Scientist: The binder covers a mostly helical surface of the ribosomal processing cysteine protease Prp, from Eubacteriales.

The target sequence is MTKIRFTLKSGQPVSFLMEGHAGAGLSGNDIVCAALSSAAYMAANTITDVMGVRADAAVSDARFSLSLPDDTPREAIQVMEGLRLHFVQLEDQYPASIQLENTEV

The starting minibinder, 88 residues long, is MLEEAKREDEYLYERFQEALRLLEEGSEESREKAKKIFEEIRDKVEEFVNRLMELMREDPENASKYNAMWSVASIMSEFINELLAELN

Folding the sequences together gives this model.
Amino acid sequence: MTKIRFTLKSGQPVSFLMEGHAGAGLSGNDIVCAALSSAAYMAANTITDVMGVRADAAVSDARFSLSLPDDTPREAIQVMEGLRLHFVQLEDQYPASIQLENTEV
Amino acid sequence: MLEEAKREDEYLYERFQEALRLLEEGSEESREKAKKIFEEIRDKVEEFVNRLMELMREDPENASKYNAMWSVASIMSEFINELLAELN
């Protein structure tokens, strides 16, 4: 089971936290987790390396987070929304493997 | 078109998970059963990956749903090919 939490500000995603669990990857879950991670890294690298946004990214054992600063351009927020939509579709198809939460702050 | 794709994805994913469970059991008998399942679905998963790409064009209203399935099916296909190369 991969848990994902997007934090929304005025309906706009400004951060995500992605976590895997020790028991979640017994089988099958590794390929869904790989799909989630690939998309998350692409979105994060687009925002940080292509767009030059100074986002706070952190990677550790089974955790990946990205937090956007208050002055983030709208285009970078739209990349985050694209990622969130992709994860919504993945959760719809693989509900036993993904838990997605959206929290307005 | 979308419901057929969802059903095919569920079938292939379930068979894939069963083969992985058999590999985890670790016996020679379970390993041979897993290999047969991967051999059974390998070409079906490849065909499904290609079909999803066609569906994105043919049914663009659901393209995001096909793309989500495609992202997992593509990884499944590569994993099966790598596993079969190692098991042989």
């Amino acid at each position: 089971m991969t848990k994902i939490r997007f934090t929304l500000k005025s309906g706009q995603p400004v951060s995500f936290l992605m976590e895997g669990h020790a028991g979640a990857g017994l089988s099958g879950n590794d390929i869904v987790c790989a799909a989630l991670s690939s998309a998350a890294y692409m979105a994060a690298n687009t925002i940080t390396d292509v767009m030059g946004v100074r986002a706070d990214a952190a990677v550790s054992d089974a955790r990946f987070s990205l937090s956007l600063p208050d002055d983030t351009p709208r285009e970078a927020i739209q990349v985050m929304e694209g990622l969130r939509l992709h994860f919504v579709q993945l959760e719809d198809q693989y509900p036993a493997s993904i838990q997605l939460e959206n929290t307005e702050v | 078109m979308l419901e057929e794709a969802k059903r095919e994805d569920e079938y292939l994913y379930e068979r894939f998970q069963e083969a992985l469970r058999l590999l985890e059991e670790g016996s020679e008998e379970s390993r041979e059963k897993a290999k047969k399942i991967f051999e059974e679905i390998r070409d079906k998963v490849e065909e499904f990956v290609n079909r999803l790409m066609e569906l994105m064009r043919e049914d663009p209203e659901n393209a995001s749903k096909y793309n989500a399935m495609w992202s997992v099916a593509s990884i499944m296909s590569e994993f099966i090919n790598e596993l079969l190369a190692e098991l042989n």

What meets what?

Colleague: The binder's first and third helices lie against a hydrophobic patch around target Ile31, Val32 and Tyr94, with polar Asp92 and Gln93 alongside. All structures and outcomes here are computed predictions, not measurements.

Scientist: Take the binder replacements tyrosine 13 to asparagine, lysine 65 to threonine and alanine 68 to glutamate. Is that mutant a stronger binder?

Colleague: No, it's predicted to be far weaker, with no reliable pose. Tyr13 originally covers the hydrophobic patch, and Ala68 sits against target Gln89 and Leu90. Losing the ring or crowding in a charge could each hurt.

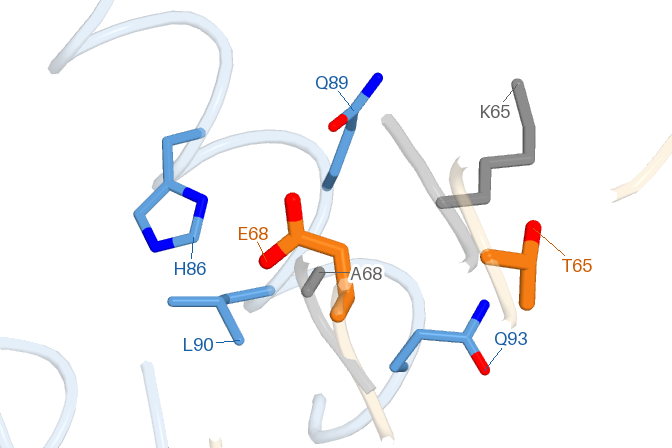
Alanine 68 to glutamate and lysine 65 to threonine near target Gln89 and Leu90, with old side chains gray, new ones orange and target residues blue. Each close-up shows one of several predicted models, with close polar atoms joined by dashes; some don't hold up in repeat predictions, and the text doesn't count them.

Scientist: Do glutamate 10 to histidine, methionine 69 to tyrosine and methionine 76 to valine compromise recognition?

Colleague: Yes, severely; no convincing complex is predicted. The methionines rest on target Gln93 and Ile31, respectively. A rigid ring may not fit at 69, and valine may fall short at 76.

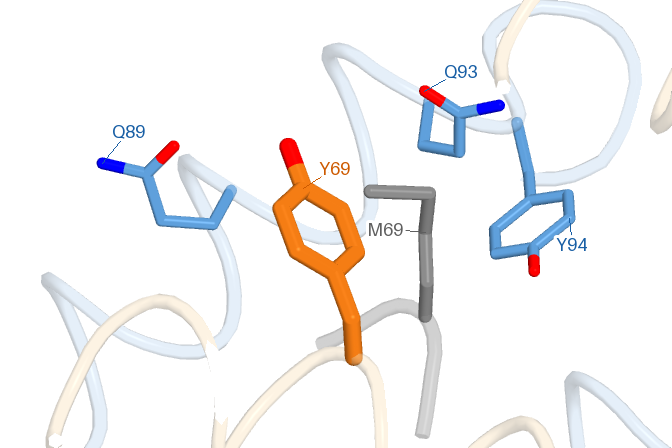
Methionine 69 to tyrosine near target Gln93, overlaid on the earlier pose.

Scientist: Do tyrosine 13 to phenylalanine and valine 72 to threonine improve binding?

Colleague: No, predicted binding worsens. Phe13 keeps the hydrophobic contacts but loses a hydrogen bond to target Gly28's backbone. Thr72 hydrogen-bonds to target Tyr94 but leaves Ile31 and Val32, probably a poor trade.

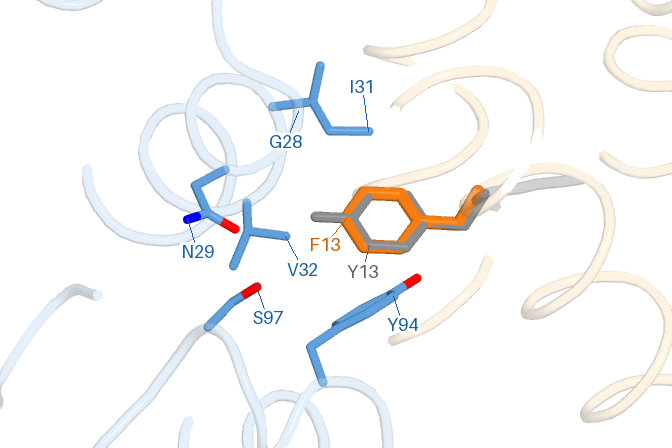
Tyrosine 13 to phenylalanine near target Gly28, Ile31 and Tyr94.

Scientist: Would leucine 20 to glutamine, glutamate 47 to lysine and serine 74 to threonine be preferred?

Colleague: No, neither design is predicted to bind better. Position 20 swaps target Ser27 for Asn29, and the others make no lasting contact.

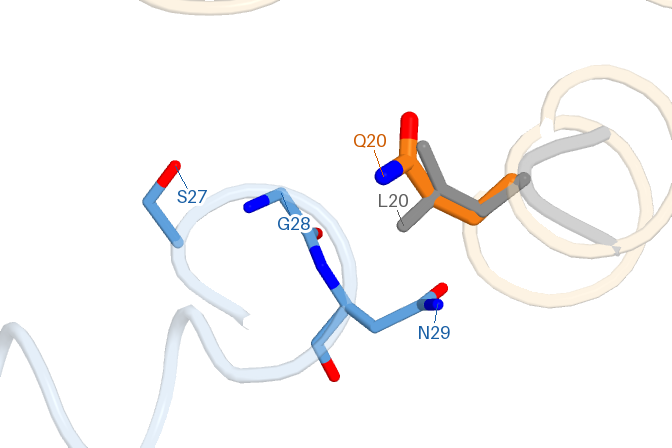
Leucine 20 to glutamine near target Ser27 and Asn29.

Scientist: Do tyrosine 13 to leucine and serine 71 to threonine make a stronger binder?

Colleague: No, a weaker one in the model. Thr71 settles against target Ala35, but Leu13 retains only target Tyr94, suggesting that spanning the patch takes a ring.

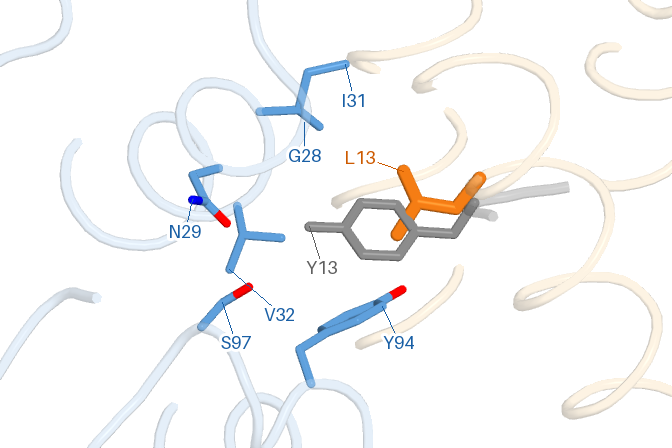
Tyrosine 13 to leucine near target Ile31, Val32 and Tyr94.

Scientist: Do lysine 6 to arginine, leucine 20 to valine and methionine 69 to isoleucine compromise recognition?

Colleague: No, predicted recognition improves, making this the best design so far. Position 6 trades a salt bridge with target Asp92 for packing and hydrogen bonds with Gln93, which Ile69 also touches. Val20 meets target Asn29. Enclosing Gln93 may help, though no replacement is isolated.

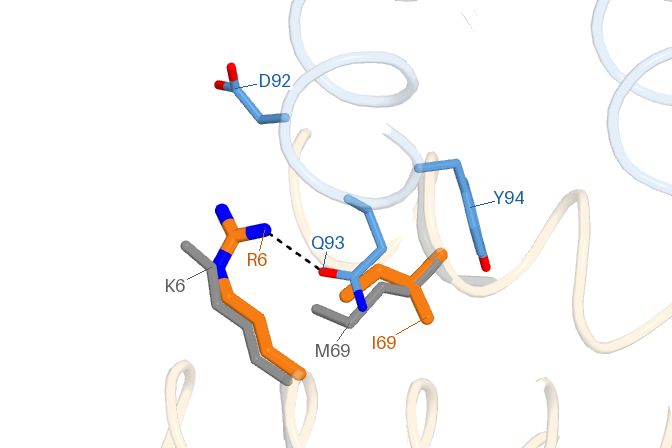
Lysine 6 to arginine and methionine 69 to isoleucine near target Asp92 and Gln93.

Scientist: Building on that, do arginine 6 to glutamate, phenylalanine 16 to isoleucine and valine 72 to tryptophan improve binding?

Colleague: No, the prediction is far worse, without a dependable pose. Glutamate could repel target Asp92, Ile16 gives up a ring against target Ile31, and tryptophan probably overfills Val72's place.

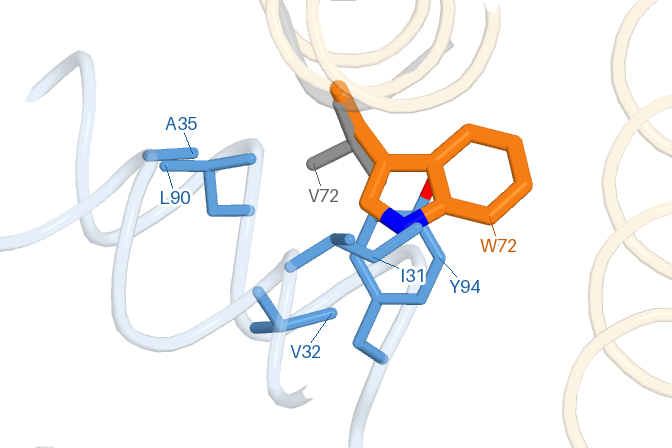
Valine 72 to tryptophan near target Ile31, Val32 and Tyr94, overlaid on the earlier pose.

Scientist: Would glutamate 10 to arginine with isoleucine 69 to phenylalanine be preferred?

Colleague: No, the best design so far is expected to bind far better. Position 10 stays marginal and Phe69 still touches target Gln93, so the contacts don't explain it.

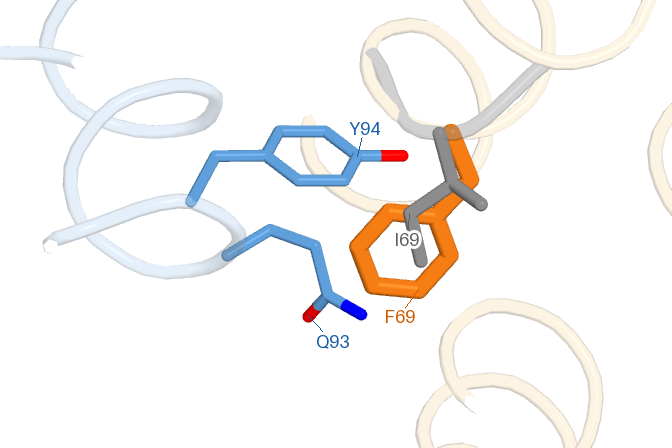
Isoleucine 69 to phenylalanine near target Gln93 and Tyr94.

Scientist: Is the mutant with phenylalanine 16 to tyrosine and alanine 73 to serine stronger?

Colleague: Yes, it's predicted to be stronger, and both carry forward. Tyr16 stays on target Ile31 while its hydroxyl reaches the Asn29 backbone, a bond that likely helps, since Ser73 has no stable contact. Binder Tyr13 also gains a hydrogen bond to target Ser97, while binder Glu24 loses one to Asn29.

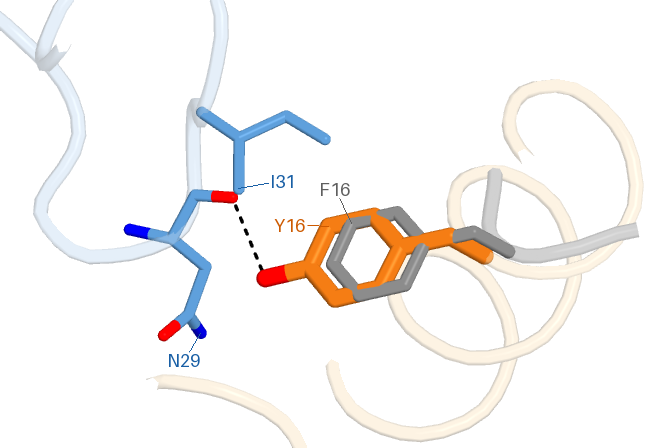
Phenylalanine 16 to tyrosine near target Asn29 and Ile31.

Scientist: Do glutamate 10 to methionine, valine 72 to isoleucine and isoleucine 75 to phenylalanine compromise recognition?

Colleague: Yes, modelled recognition suffers. Met10 remains peripheral, while Ile72 additionally reaches target Ala35 and Leu90, and Phe75 reaches target Ser38. Despite the wider contact, that bulk may keep the helix from seating well.

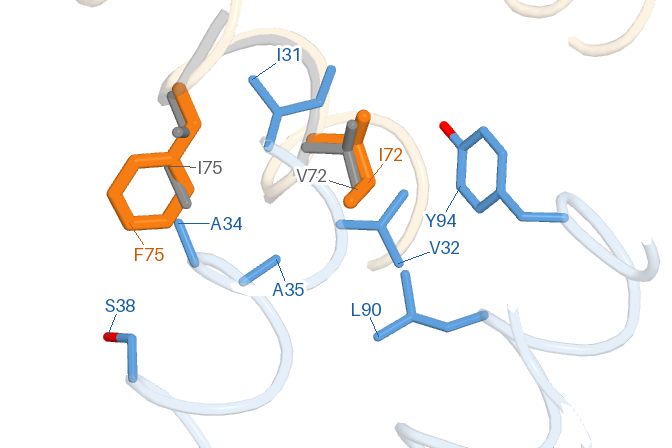
Valine 72 to isoleucine and isoleucine 75 to phenylalanine near target Ala35, Ser38 and Leu90.

Scientist: Do tyrosine 13 to phenylalanine and the binder's serine 27 to threonine improve binding?

Colleague: No, they're predicted to be roughly neutral. Thr27 sits in a loop without lasting target contact. Phe13 covers the patch without the bond to target Ser97, so the hydroxyl seems dispensable. That points toward Thr72 in the earlier phenylalanine mutant's decline.

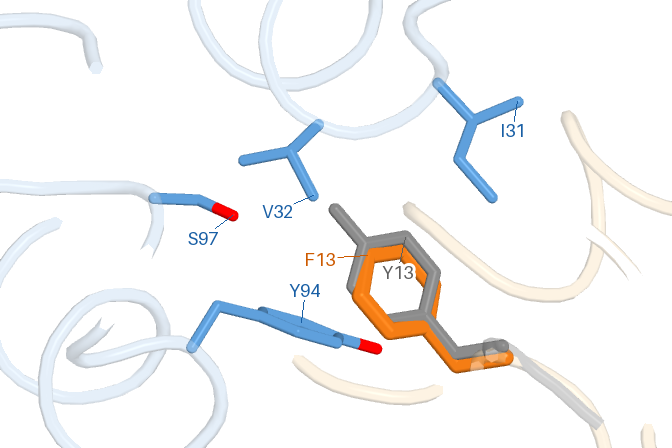
Tyrosine 13 to phenylalanine near target Val32, Tyr94 and Ser97.

Scientist: Would valine 72 to glutamine with phenylalanine 79 to leucine be preferred?

Colleague: No, predicted binding is far poorer, with no trustworthy pose. Glutamine puts a polar group into the hydrophobic patch, and leucine removes a ring lying on target Asn29 and Ile31. Either could be responsible.

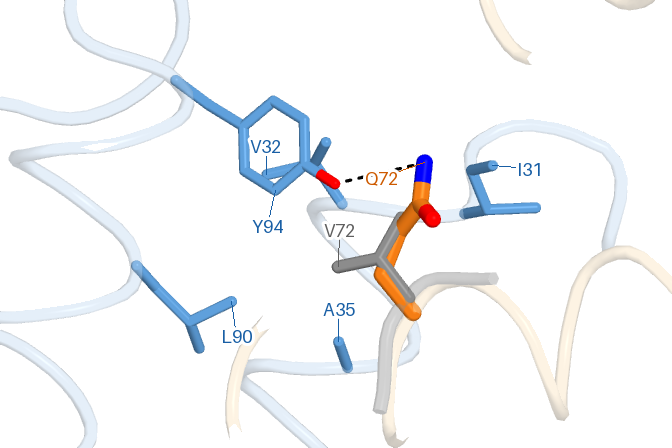
Valine 72 to glutamine near target Ile31, Val32 and Tyr94.

Scientist: Do arginine 6 to lysine, aspartate 9 to serine and isoleucine 69 to methionine give a stronger binder?

Colleague: No, a much weaker one by prediction. Lys6 regains the salt bridge with target Asp92, and Met69 stays on Gln93. But Asp9 packs against and hydrogen-bonds to target Gln93 and Tyr94, whereas serine keeps only the Tyr94 bond, a plausible cost.

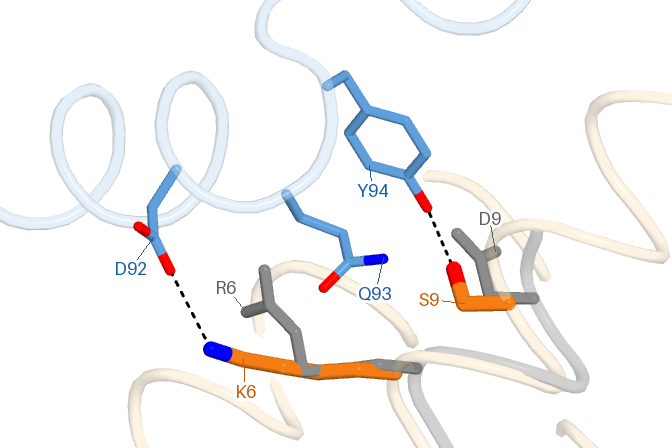
Arginine 6 to lysine and aspartate 9 to serine near target Asp92, Gln93 and Tyr94.

Scientist: Do glutamate 10 to arginine and serine 71 to threonine compromise recognition?

Colleague: Yes, computed recognition falls. Before and after, position 10 only grazes target Gln93, and 71 brushes target Ala35, His86 and Leu90, leaving no clear explanation.

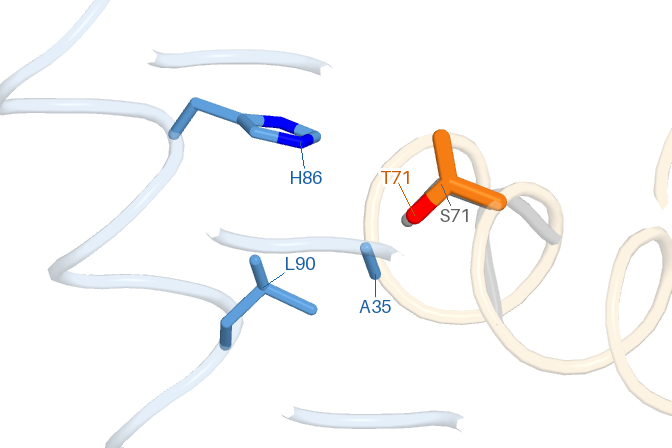
Serine 71 to threonine near target Ala35, His86 and Leu90.

Scientist: Do aspartate 9 to leucine and tyrosine 16 to phenylalanine improve binding?

Colleague: No, predicted binding is far worse and the pose uncertain. Earlier designs dock with Phe16, so suspicion falls on Leu9, whose side chain cannot hydrogen-bond to target Gln93 or Tyr94.

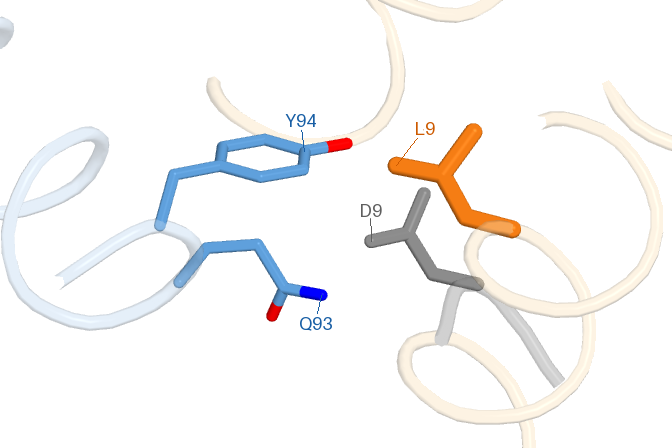
Aspartate 9 to leucine near target Gln93 and Tyr94.

Scientist: Would asparagine 67 to leucine, isoleucine 69 to glutamine and leucine 83 to glutamine be preferred?

Colleague: No, the best design so far is strongly favored in the model. Position 67 stays marginal and 83 lets go of target Asn29. Gln69 hydrogen-bonds to target Gln93, but binder Asp9 loses its bond there and Arg6 its packing, suggesting competition for that residue.

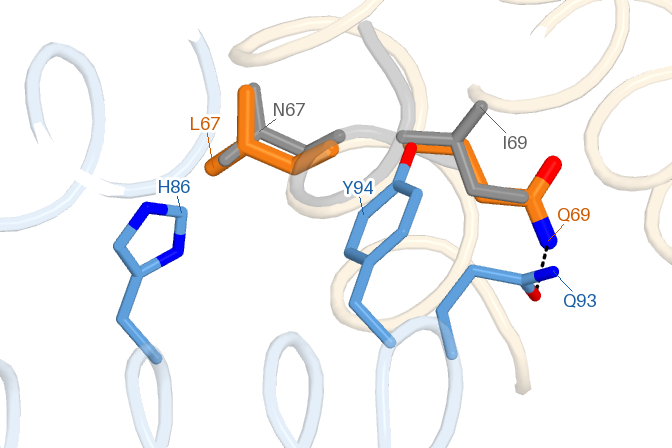
Isoleucine 69 to glutamine and asparagine 67 to leucine near target Gln93 and His86.

Scientist: Is the mutant with aspartate 9 to serine, lysine 65 to alanine and asparagine 67 to threonine stronger?

Colleague: No, it's expected to be weaker. Positions 65 and 67 have little contact to lose. Ser9 hydrogen-bonds to target Gln93 and Tyr94 but no longer packs against them, so aspartate's size or charge may matter too.

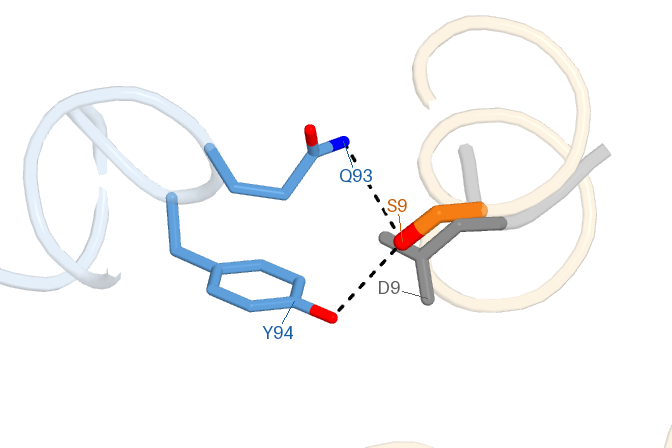
Aspartate 9 to serine near target Gln93 and Tyr94.

Scientist: Do tyrosine 13 to phenylalanine, isoleucine 75 to alanine and leucine 83 to arginine compromise recognition?

Colleague: No, predicted recognition improves, and this becomes the best design so far. Position 83 leaves target Asn29 for a salt bridge with Asp30, and Tyr16's hydrogen bond moves there too. Phe13 holds the patch, while Ala75 keeps target Ile31 but releases Ala34 and Ala35. Engaging Asp30 plausibly helps, though the smaller Ala75 could contribute.

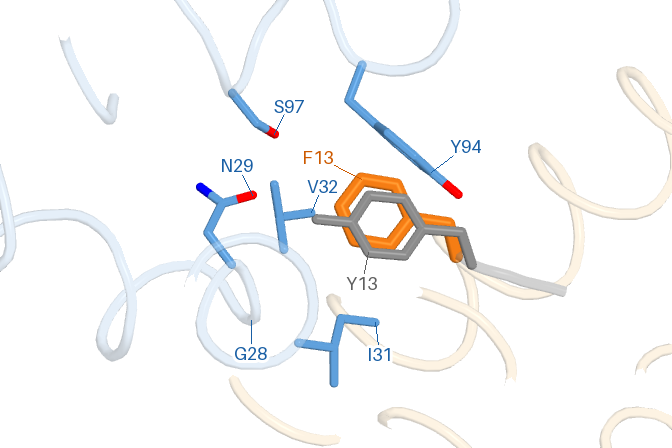
Tyrosine 13 to phenylalanine near target Ile31, Val32 and Tyr94.

Scientist: From there, do arginine 6 to lysine, lysine 65 to isoleucine and alanine 75 to lysine improve binding?

Colleague: No, predicted binding is about the same. Lys6 pairs with target Asp92 while still holding Gln93, and Lys75 reaches target Ala34. Ile65 settles on target Gln89, which binder Ala68 leaves. These changes may be minor or may cancel.

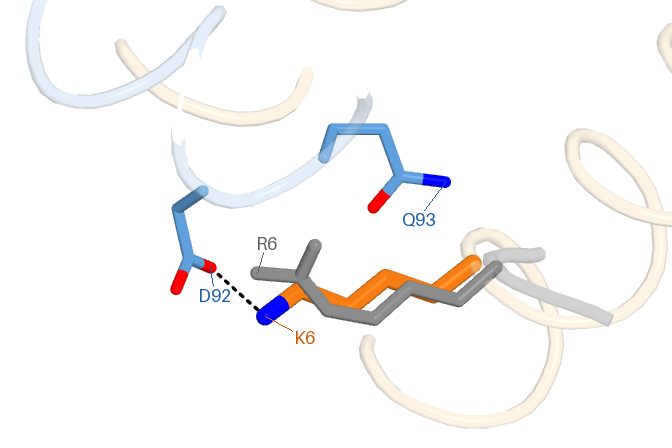
Arginine 6 to lysine near target Asp92 and Gln93.

Scientist: Which design is best overall?

Colleague: The one carrying Arg6, Phe13, Tyr16, Val20, Ile69, Ser73, Ala75 and Arg83. It's predicted to bind far better than the start, with a confidently modelled interface.

Its sequence is MLEEARREDEYLFERYQEAVRLLEEGSEESREKAKKIFEEIRDKVEEFVNRLMELMREDPENASKYNAIWSVSSAMSEFINERLAELN

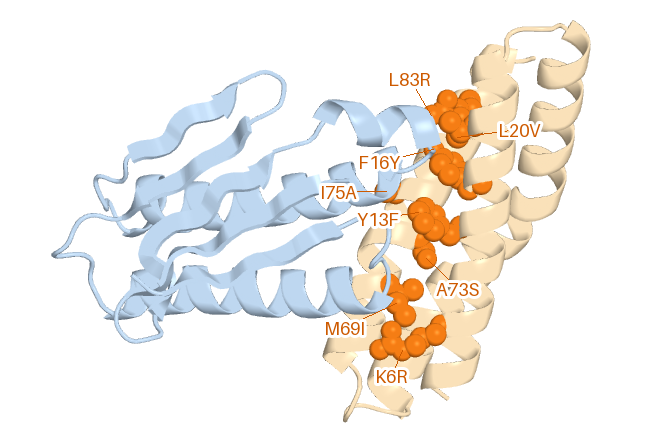
The final complex, with the target pale blue, the binder pale orange and side chains changed from the start as orange spheres.

Scientist: So what does this target want from a binder?

Colleague: The predictions favor a snug hydrophobic center over target Ile31, Val32 and Tyr94, with an aromatic ring at binder position 13 and valine at 72. Met76 and Phe79 also cover Ile31, and alanine suffices at 75. On one side, they favor Asp9 bonding to target Gln93 and Tyr94, supported by a positive residue at 6 and isoleucine at 69. On the other, they favor Tyr16 and Arg83 engaging target Asp30.

Although replacements come in groups, the predictions argue against polar or larger residues at 72, rings or glutamine at 69, and giving up Asp9. Extra contact alone doesn't ensure better predicted binding.